# Side-chain replacements in an antibody against a DUF1330 protein

The target was a DUF1330 domain-containing protein from *Noviherbaspirillum pedocola*, possibly one domain of a longer chain. Its site was a mostly helical surface with a few loop residues.

Target sequence: MPNAYVVGKISVKDERKWVEYRNQVPATIAPWGGEVVFRGKKASDFAKENPYTDIVVIRFPSIEAAKAWEASPAYQSIIPLRQEAAEVMLTAYQA

The binder was an antibody Fv, with heavy (HC) and light (LC) variable domains.

Starting sequences: VH: EVQLVESGGGLVQPGGSLRLSCAASGFTFSKYHMHWVRQAPGKGLEWVAYIGTFNGRTSYADSVKGRFTISADTSKNTAYLQMNSLRAEDTAVYYCARMDYVGGGTGYFDYWGQGTLVTVSS VL: DIQMTQSPSSLSASVGDRVTITCRASQSISDFLAWYQQKPGKAPKLLIYSADTLQSGVPSRFSGSRSGTDFTLTISSLQPEDFATYYCQQDLSYPLTFGQGTKVEIK

In silico complex, binder last:
């Protein structure tokens, strides 16, 4: 099965709540085999403007695992905190 | 004080419809998942449905898909369960329950209502 | 769907006994397991969440543990008020599922 990658593009609204949210994410992805493989800040836009300043990439062993994670009780329950903390575009890609 | 109060239960014929309400107080309703869990007389607990009050996301048990609809009105702090095409096996006490997400978002029910009885009898 | 198999279905015990109830998940659920107590005519009450964490206000005679997909609720010294039915519930994924229950009767 090819890996899947969940890409989060992030603009933080509340730094304290963002830290609180981010600290809870590892426990939600672990049961599904998820692993954060990249975090970064935008340095430049080379083509078309990306309005987000930060990125995270989470690798899952399959697209099915990524979808199950996103739908899980554990992840869904921290979405209110995420919404208060940041504007987030969250997209799954299959390798 | 967290309180959940169910209402709308009663006696209904097979094929009929009923709407249950769960009035919530004592917490920020828009920050929680709300669930319905039912228990047939003398039987165990069966999860029925949930709604994320903040995003409208829902999921249903296979036994009720296509017949039941969960909804929420955040201006009234109330969750609803619309039950259509009722069957005898839907006879149960229906509880509403709050799912706690504090402490990493584990999905356990820390507060339950007292339940409302639905009887589906021919 | 994740099935939860609970045993025993019922038991009788004396005040002061150590009581053990088990619940087996049909697949790995990590620590995403809760235990509830339900007395006749009442709503369920949360005892333990995350497999082994005691809910606030629950007596310390209750404890939970996990070994792989096997989960255990222990009452170290049974009290008369512990007459109830106990349910496990997985919260890893939808649909949420409960064990069939264990009725504890006091001799």
């Amino acid at each position: 099965m090819p890996n899947a990658y969940v890409v989060g593009k992030i603009s933080v609204k509340d730094e304290r709540k963002w830290v609180e949210y981010r600290n809870q994410v590892p426990a939600t992805i672990a049961p599904w085999g998820g692993e954060v493989v990249f975090r970064g800040k935008k340095a430049s836009d080379f083509a078309k403007e990306n309005p987000y300043t930060d990125i995270v990439v989470i690798r899952f062993p399959s697209i099915e695992a990524a979808k199950a994670w996103e739908a899980s009780p554990a992840y869904q329950s921290i979405i209110p905190l995420r919404q208060e903390a940041a504007e987030v575009m969250l997209t799954a890609y299959q390798a | 004080e967290v309180q959940l109060v169910e209402s709308g239960g009663g006696l209904v014929q097979p094929g009929g419809s009923l709407r249950l309400s769960c009035a919530a107080s004592g917490f920020t309703f828009s920050k929680y998942h709300m669930h319905w869990v039912r228990q047939a007389p003398g039987k165990g607990l069966e999860w029925v449905a949930y709604i994320g009050t903040f995003n409208g996301r829902t999921s249903y048990a296979d036994s009720v898909k296509g017949r039941f609809t969960i909804s929420a009105d955040t201006s009234k702090n109330t969750a609803y369960l619309q039950m259509n095409s009722l069957r005898a096996e839907d006879t149960a006490v229906y509880y509403c329950a709050r799912m706690d997400y504090v402490g990493g978002g584990t999905g356990y029910f820390d507060y339950w209502g007292q339940g409302t009885l639905v009887t589906v009898s021919s | 769907d994740i099935q939860m198999t609970q045993s025993p279905s019922s038991l009788s015990a004396s005040v002061g006994d150590r009581v053990t109830i088990t619940c087996r998940a049909s697949q790995s659920i990590s620590d995403f397991l809760a235990w509830y107590q339900q007395k006749p005519g009442k709503a369920p009450k949360l005892l333990i969440y995350s497999a082994d964490t005691l809910q606030s206000g629950v007596p310390s005679r209750f404890s939970g543990s996990r070994s792989g997909t096997d989960f255990t609720l222990t009452i170290s010294s049974l009290q008369p008020e512990d007459f109830a039915t106990y349910y496990c519930q997985q919260d890893l994924s939808y649909p949420l599922t409960f064990g069939q229950g264990t009725k504890v009767e006091i001799k």

All structures and binding effects described here were predicted by computation rather than measured in a laboratory. Numbering runs sequentially along each chain, and binder residues are marked HC or LC. Each trial was made from, and compared with, the best design so far, called the template.

## Trial 1: Phenylalanine in place of HC Tyr50

HC Tyr50, in CDR-H2, only grazed target Gln76. Removing its hydroxyl brought a large predicted loss, and the template was unchanged. The variant could not be placed reliably on the target. So faint a contact did not explain the loss, although the hydroxyl may have supported the surrounding loops.

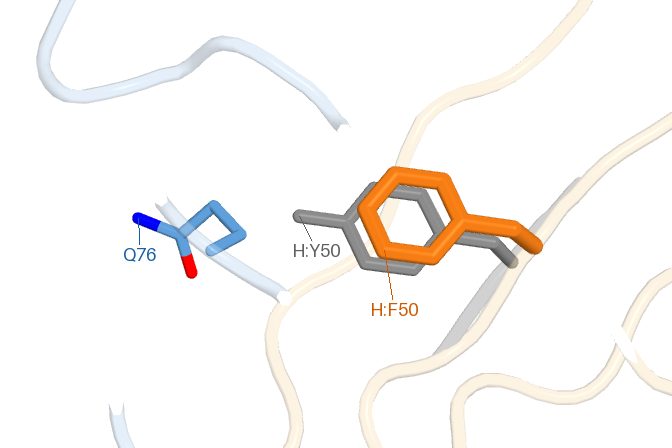
Phenylalanine (orange) in place of HC Tyr50 (gray), with target Gln76 (blue). Dashes in these pictures mark polar contacts in a single prediction; only those that persist from model to model count as bonds in the text.

## Trial 2: Serine in place of LC Asp91

LC Asp91, in CDR-L3, lay just within reach of target Pro73. Predicted affinity was higher with serine, which entered the template. The contact remained marginal and offered no explanation. Possibly a small neutral group was easier to accommodate than a carboxylate, which is costly to shield from water.

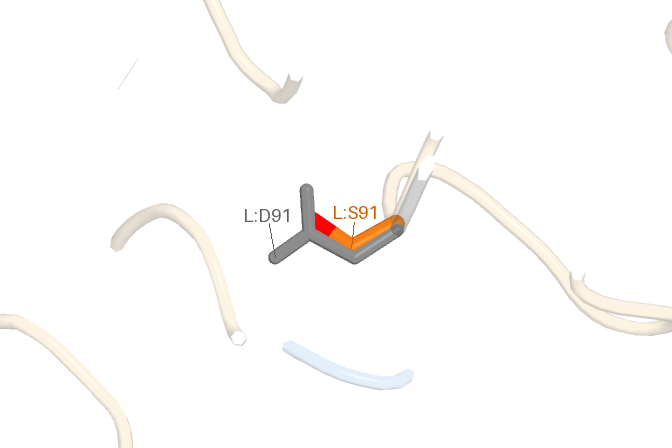
Serine in place of LC Asp91, with no target residue near enough to be drawn.

## Trial 3: Glutamine in place of HC His33

HC His33, in CDR-H1, rested against target Gln76. The glutamine variant was expected to be a stronger binder and became the template.

The new side chain hydrogen-bonded to target Ser77 and the backbone of target Pro73. Nearby, HC Asn55 gained a hydrogen bond to target Gln76, and HC Lys31 settled against target Pro80. Meanwhile, HC Arg57 lost its packing with target Gln76, and the HC Gly104 backbone lost its hydrogen bond to target Gln24. A flexible amide probably reached the helix's polar groups more easily than a rigid ring did.

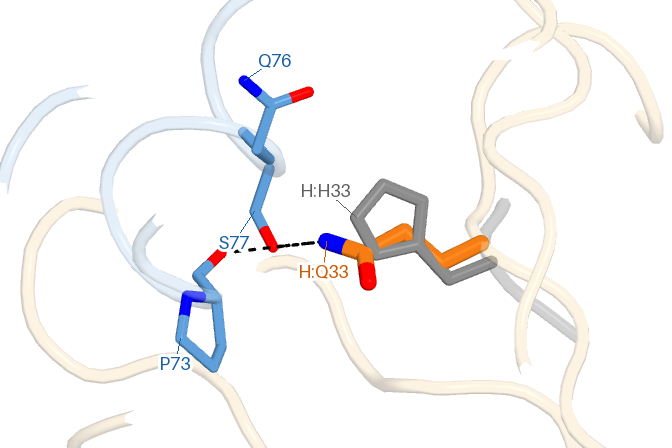
Glutamine in place of HC His33, with target Pro73, Gln76 and Ser77.

## Trial 4: Tyrosine in place of HC Arg57

HC Arg57, in CDR-H2, formed a salt bridge with target Glu70. Tyrosine was predicted to be very harmful and was discarded. No dependable model of the complex emerged, but a neutral ring could not have preserved the charge pairing, a likely part of the cost.

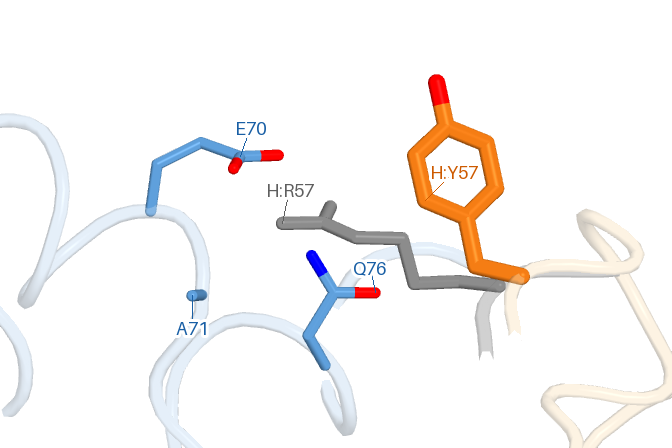
Tyrosine in place of HC Arg57, overlaid on the earlier design's pose, with target Glu70, Ala71 and Gln76.

## Trial 5: Tyrosine in place of HC Phe54

The ring of HC Phe54, in CDR-H2, covered target Gln76, Ile79 and Pro80. Adding a hydroxyl left predicted affinity about the same, so phenylalanine stayed. Tyrosine still packed against target Ile79 and Pro80 and hydrogen-bonded to the backbone of target Gln76, while HC Gln33 lost its bond to the backbone of target Pro73. These changes may have cancelled out.

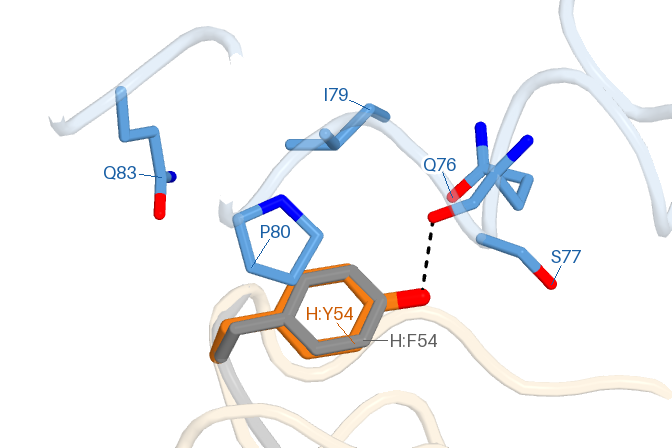
Tyrosine in place of HC Phe54, with target Gln76, Ile79 and Pro80.

## Trial 6: Arginine in place of HC Lys31 and methionine in place of HC Arg57

HC Lys31, in CDR-H1, touched target Pro80 and formed a salt bridge with target Glu84, while HC Arg57 paired with target Glu70. Together the replacements gave a predicted loss, and neither was kept.

HC Arg31 preserved the bridge to target Glu84 but approached the like charge of target Lys17. HC Met57 lay against target Gln76, with no charge to offer Glu70. Repulsion, the missing bridge or both could have been responsible.

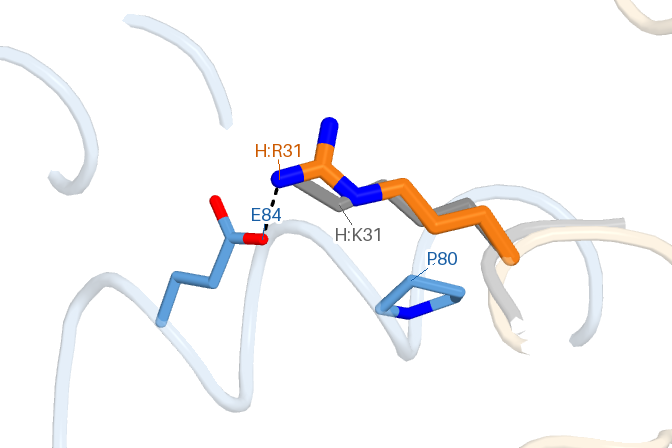
Arginine in place of HC Lys31, with target Pro80 and Glu84.

## Trial 7: Leucine in place of HC Tyr50

HC Tyr50 still made only glancing contact with target Gln76. With leucine, predicted affinity was far lower, and tyrosine remained. The model settled on no convincing bound arrangement. Leucine and phenylalanine both lack a polar side-chain group, suggesting that hydrophobic bulk alone was insufficient here.

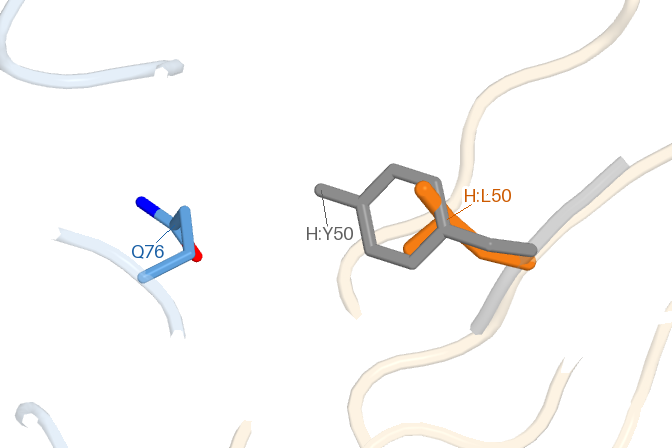
Leucine in place of HC Tyr50, with target Gln76.

## Trial 8: Isoleucine in place of LC Tyr94

LC Tyr94, in CDR-L3, leaned on target Pro73. The isoleucine variant was expected to be a much weaker binder and was set aside. Isoleucine reached the same proline, so the kind of contact probably mattered: an aromatic face can stack against a proline ring in a way that a branched chain cannot.

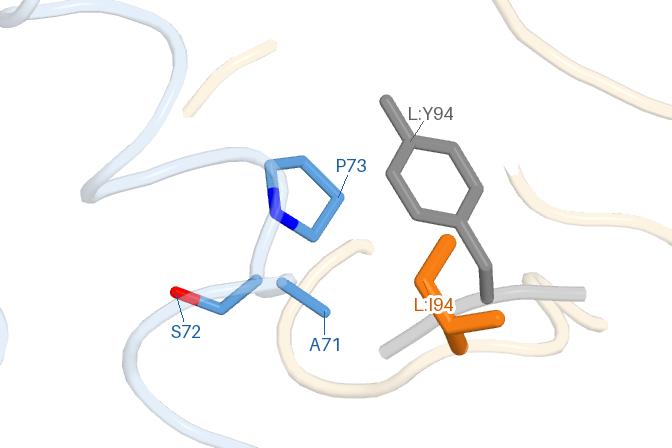
Isoleucine in place of LC Tyr94, with target Ala71, Ser72 and Pro73.

## Trial 9: Tyrosine in place of LC Leu96

LC Leu96, in CDR-L3, brushed target Pro73. A large predicted loss followed its replacement, so the template kept leucine. The modelled complex was too uncertain to interpret. Because this position usually lies where HC and LC meet, the larger ring may have crowded their junction.

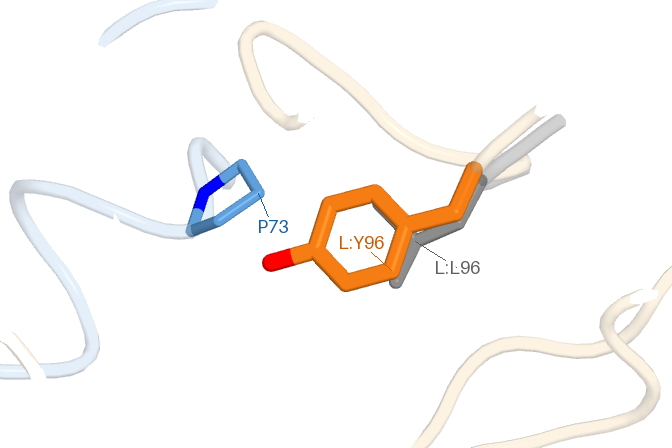
Tyrosine in place of LC Leu96, with target Pro73.

## Trial 10: Phenylalanine in place of HC Tyr101

HC Tyr101, in CDR-H3, lay against target Ser77 and Ile78. Phenylalanine was predicted to be helpful and was carried forward. Its ring contacted target Pro73, Ala74 and Ser77, and the HC Gly104 backbone regained its hydrogen bond to target Gln24. Without the hydroxyl, the ring apparently fitted better on the nonpolar proline and alanine surface.

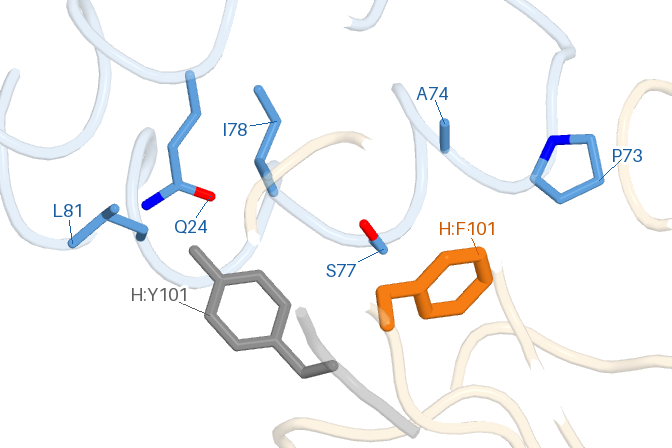
Phenylalanine in place of HC Tyr101, with target Gln24, Pro73, Ala74, Ser77 and Ile78.

## Trial 11: Histidine in place of HC Tyr50 and tyrosine in place of LC Ser30

HC Tyr50 skimmed target Gln76, whereas LC Ser30, in CDR-L1, had no consistent partner on the target. The pair produced a predicted gain, and both replacements joined the template.

LC Tyr30 packed against target Pro31 and hydrogen-bonded to its backbone, while HC His50 made no lasting target contact. The added packing was a plausible source of the gain, but neither replacement was tested alone. Histidine, being both aromatic and polar, may have preserved something that phenylalanine and leucine could not.

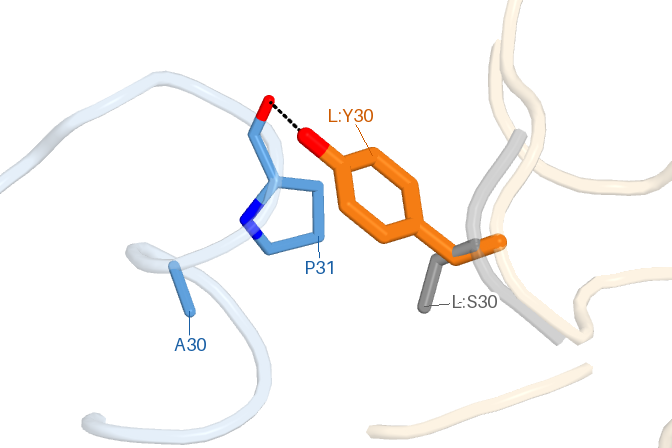
Tyrosine in place of LC Ser30, with target Ala30 and Pro31.

## Trial 12: Asparagine in place of LC Leu92

LC Leu92, in CDR-L3, nestled against target Pro31 and Trp32. Predicted affinity was much lower with asparagine, which was rejected. It made only faint contact with target Pro31, Trp32, Ser72 and Pro73, and LC Tyr30 lost its hydrogen bond to the target backbone. Although similar to leucine in size, the polar amide was probably a poor match for this hydrophobic patch.

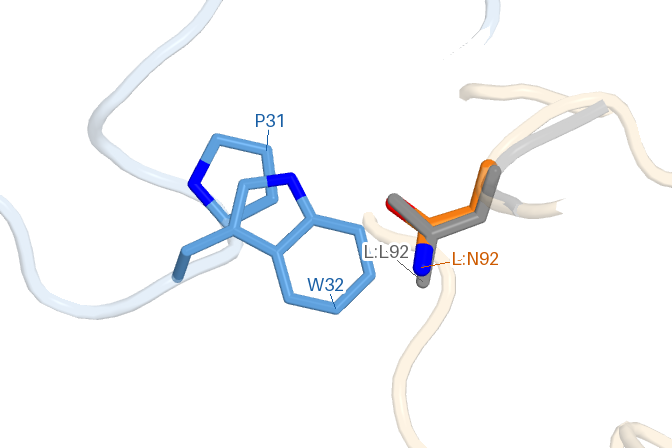
Asparagine in place of LC Leu92, with target Pro31 and Trp32.

## Trial 13: Proline in place of LC Tyr94

LC Tyr94 continued to rest on target Pro73. Proline was predicted to be strongly harmful, and tyrosine was retained. Contact with target Pro73 persisted, and LC Phe32 even gained packing against target Ala74. As with isoleucine, losing the aromatic face was a likely cause, and proline may also have distorted the loop.

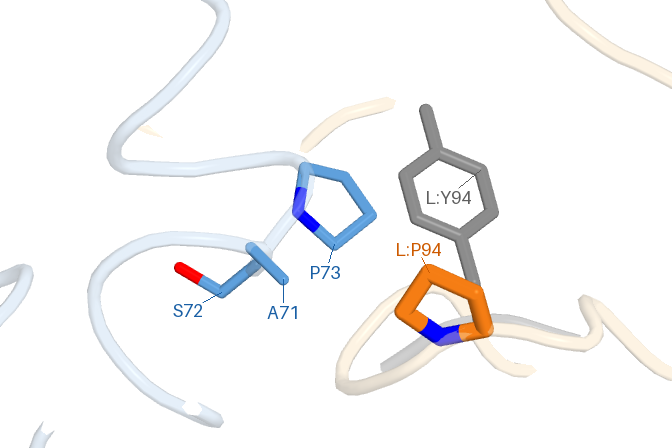
Proline in place of LC Tyr94, with target Ala71, Ser72 and Pro73.

## Trial 14: Arginine in place of LC Leu92

LC Leu92 supplied nonpolar contact with target Pro31 and Trp32. The arginine variant was expected to bind far more weakly and was dropped. Arginine lay against target Trp32 and hydrogen-bonded to the backbone of target Pro31, but this apparently did not repay putting a charge on a hydrophobic surface. Asparagine had suggested the same preference for a nonpolar residue.

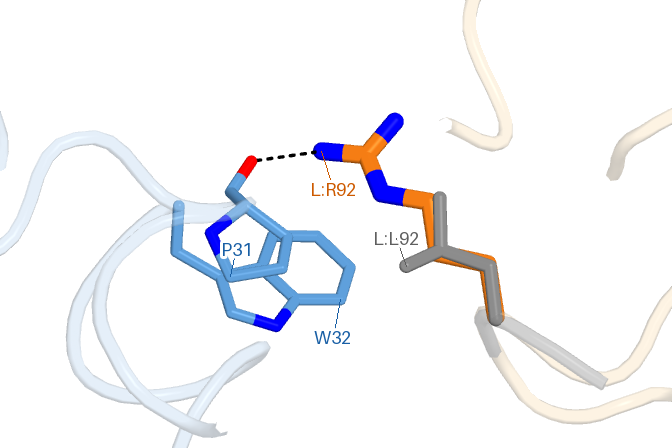
Arginine in place of LC Leu92, with target Pro31 and Trp32.

## Trial 15: Phenylalanine in place of LC Tyr30

LC Tyr30 met target Pro31 through both packing and a hydrogen bond to its backbone. The replacement was predicted to be harmless but offered no clear gain, so tyrosine stayed. Phenylalanine kept only the packing, which implied that the hydrogen bond added little, perhaps because water could serve equally well.

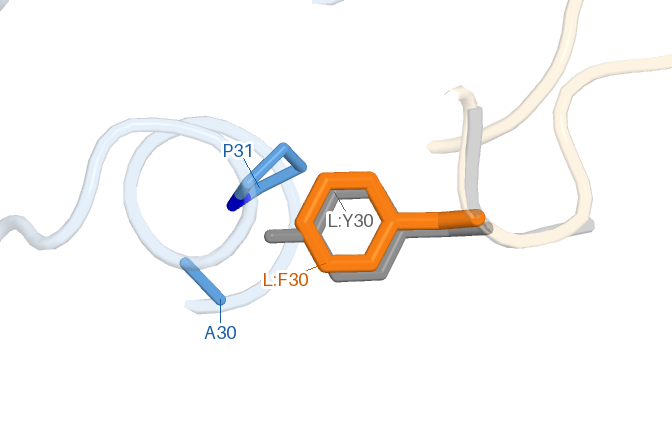
Phenylalanine in place of LC Tyr30, with target Ala30 and Pro31.

## Trial 16: Serine in place of HC Asn55

HC Asn55, in CDR-H2, hydrogen-bonded to target Gln76. Serine lowered predicted affinity and was not adopted. It had no persistent contact with the target, probably because its shorter side chain could not span the gap.

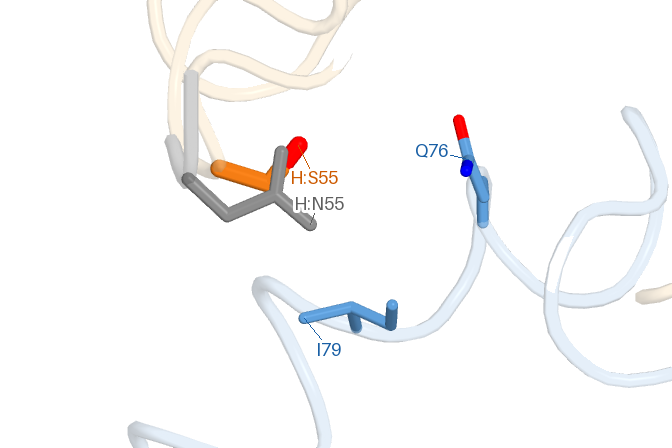
Serine in place of HC Asn55, with target Gln76 and Ile79.

## Trial 17: Threonine in place of LC Ser91

LC Ser91 scarcely reached target Pro73. Threonine brought neither a clear predicted gain nor a loss, and the template kept serine. The contact stayed marginal. There seemed to be room for an extra methyl group, consistent with a position suited to small, neutral side chains.

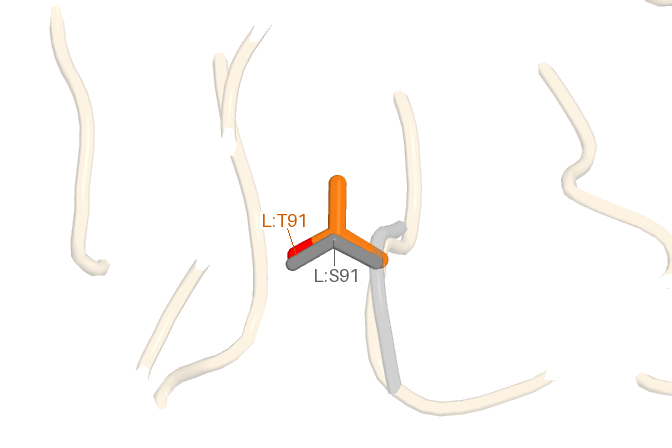
Threonine in place of LC Ser91, with no target residue near enough to be drawn.

## Trial 18: Isoleucine in place of HC Phe101

HC Phe101 spread across target Pro73, Ala74 and Ser77. The isoleucine variant was expected to be a weaker binder, so phenylalanine remained. Isoleucine merely grazed target Ser77, and HC Gly104 lost its hydrogen bond to target Gln24. HC Met99 gained packing against target Pro73, as did LC Phe32 against target Ala74, but these contacts apparently could not make up for the broad ring.

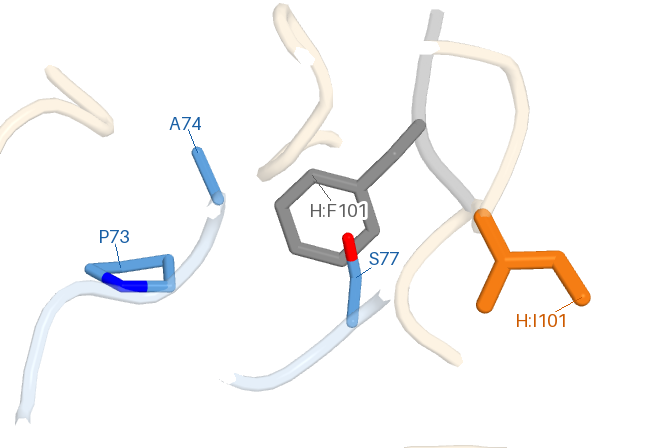
Isoleucine in place of HC Phe101, with target Pro73, Ala74 and Ser77.

## The final design and the target's preferences

The best design was the template from trial 11, which carried HC Gln33, His50 and Phe101 with LC Tyr30 and Ser91. Its predicted affinity was far higher than that of the starting design, and its interface was modelled with confidence.

Final sequences: VH: EVQLVESGGGLVQPGGSLRLSCAASGFTFSKYQMHWVRQAPGKGLEWVAHIGTFNGRTSYADSVKGRFTISADTSKNTAYLQMNSLRAEDTAVYYCARMDFVGGGTGYFDYWGQGTLVTVSS VL: DIQMTQSPSSLSASVGDRVTITCRASQSIYDFLAWYQQKPGKAPKLLIYSADTLQSGVPSRFSGSRSGTDFTLTISSLQPEDFATYYCQQSLSYPLTFGQGTKVEIK

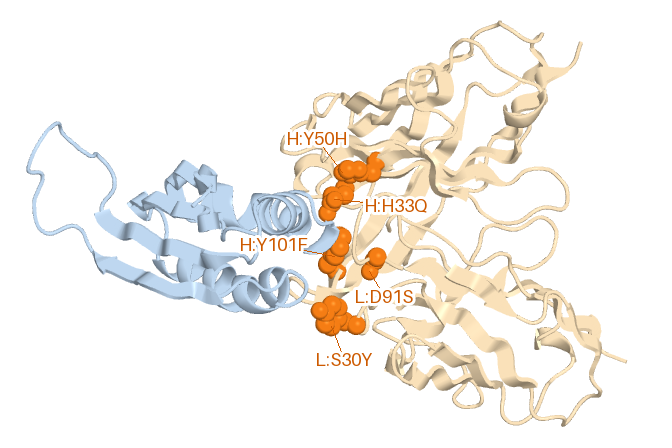
The final complex, with the target pale blue, the binder pale orange and the side chains that differ from the start as orange spheres.

The predictions favored aromatic rings against the target's prolines: HC Phe101 and LC Tyr94 on Pro73, with either phenylalanine or tyrosine at HC position 54 on Pro80 and at LC position 30 on Pro31. They also favored nonpolar LC Leu92 against target Pro31 and Trp32. Around this packing, the preferred polar partners were the amides of HC Gln33 and Asn55, for the target's Pro73 backbone and Gln76, and the positive charges of HC Lys31 and Arg57, for target Glu84 and Glu70. LC position 91 did best with a small, neutral residue.

The predictions argued against polar or charged residues at LC position 92, nonaromatic ones at LC position 94 or HC position 101, shortening HC Asn55 and removing the charge of HC Arg57. Even positions with little target contact were sensitive, since purely hydrophobic residues at HC position 50 and tyrosine at LC position 96 brought large predicted losses.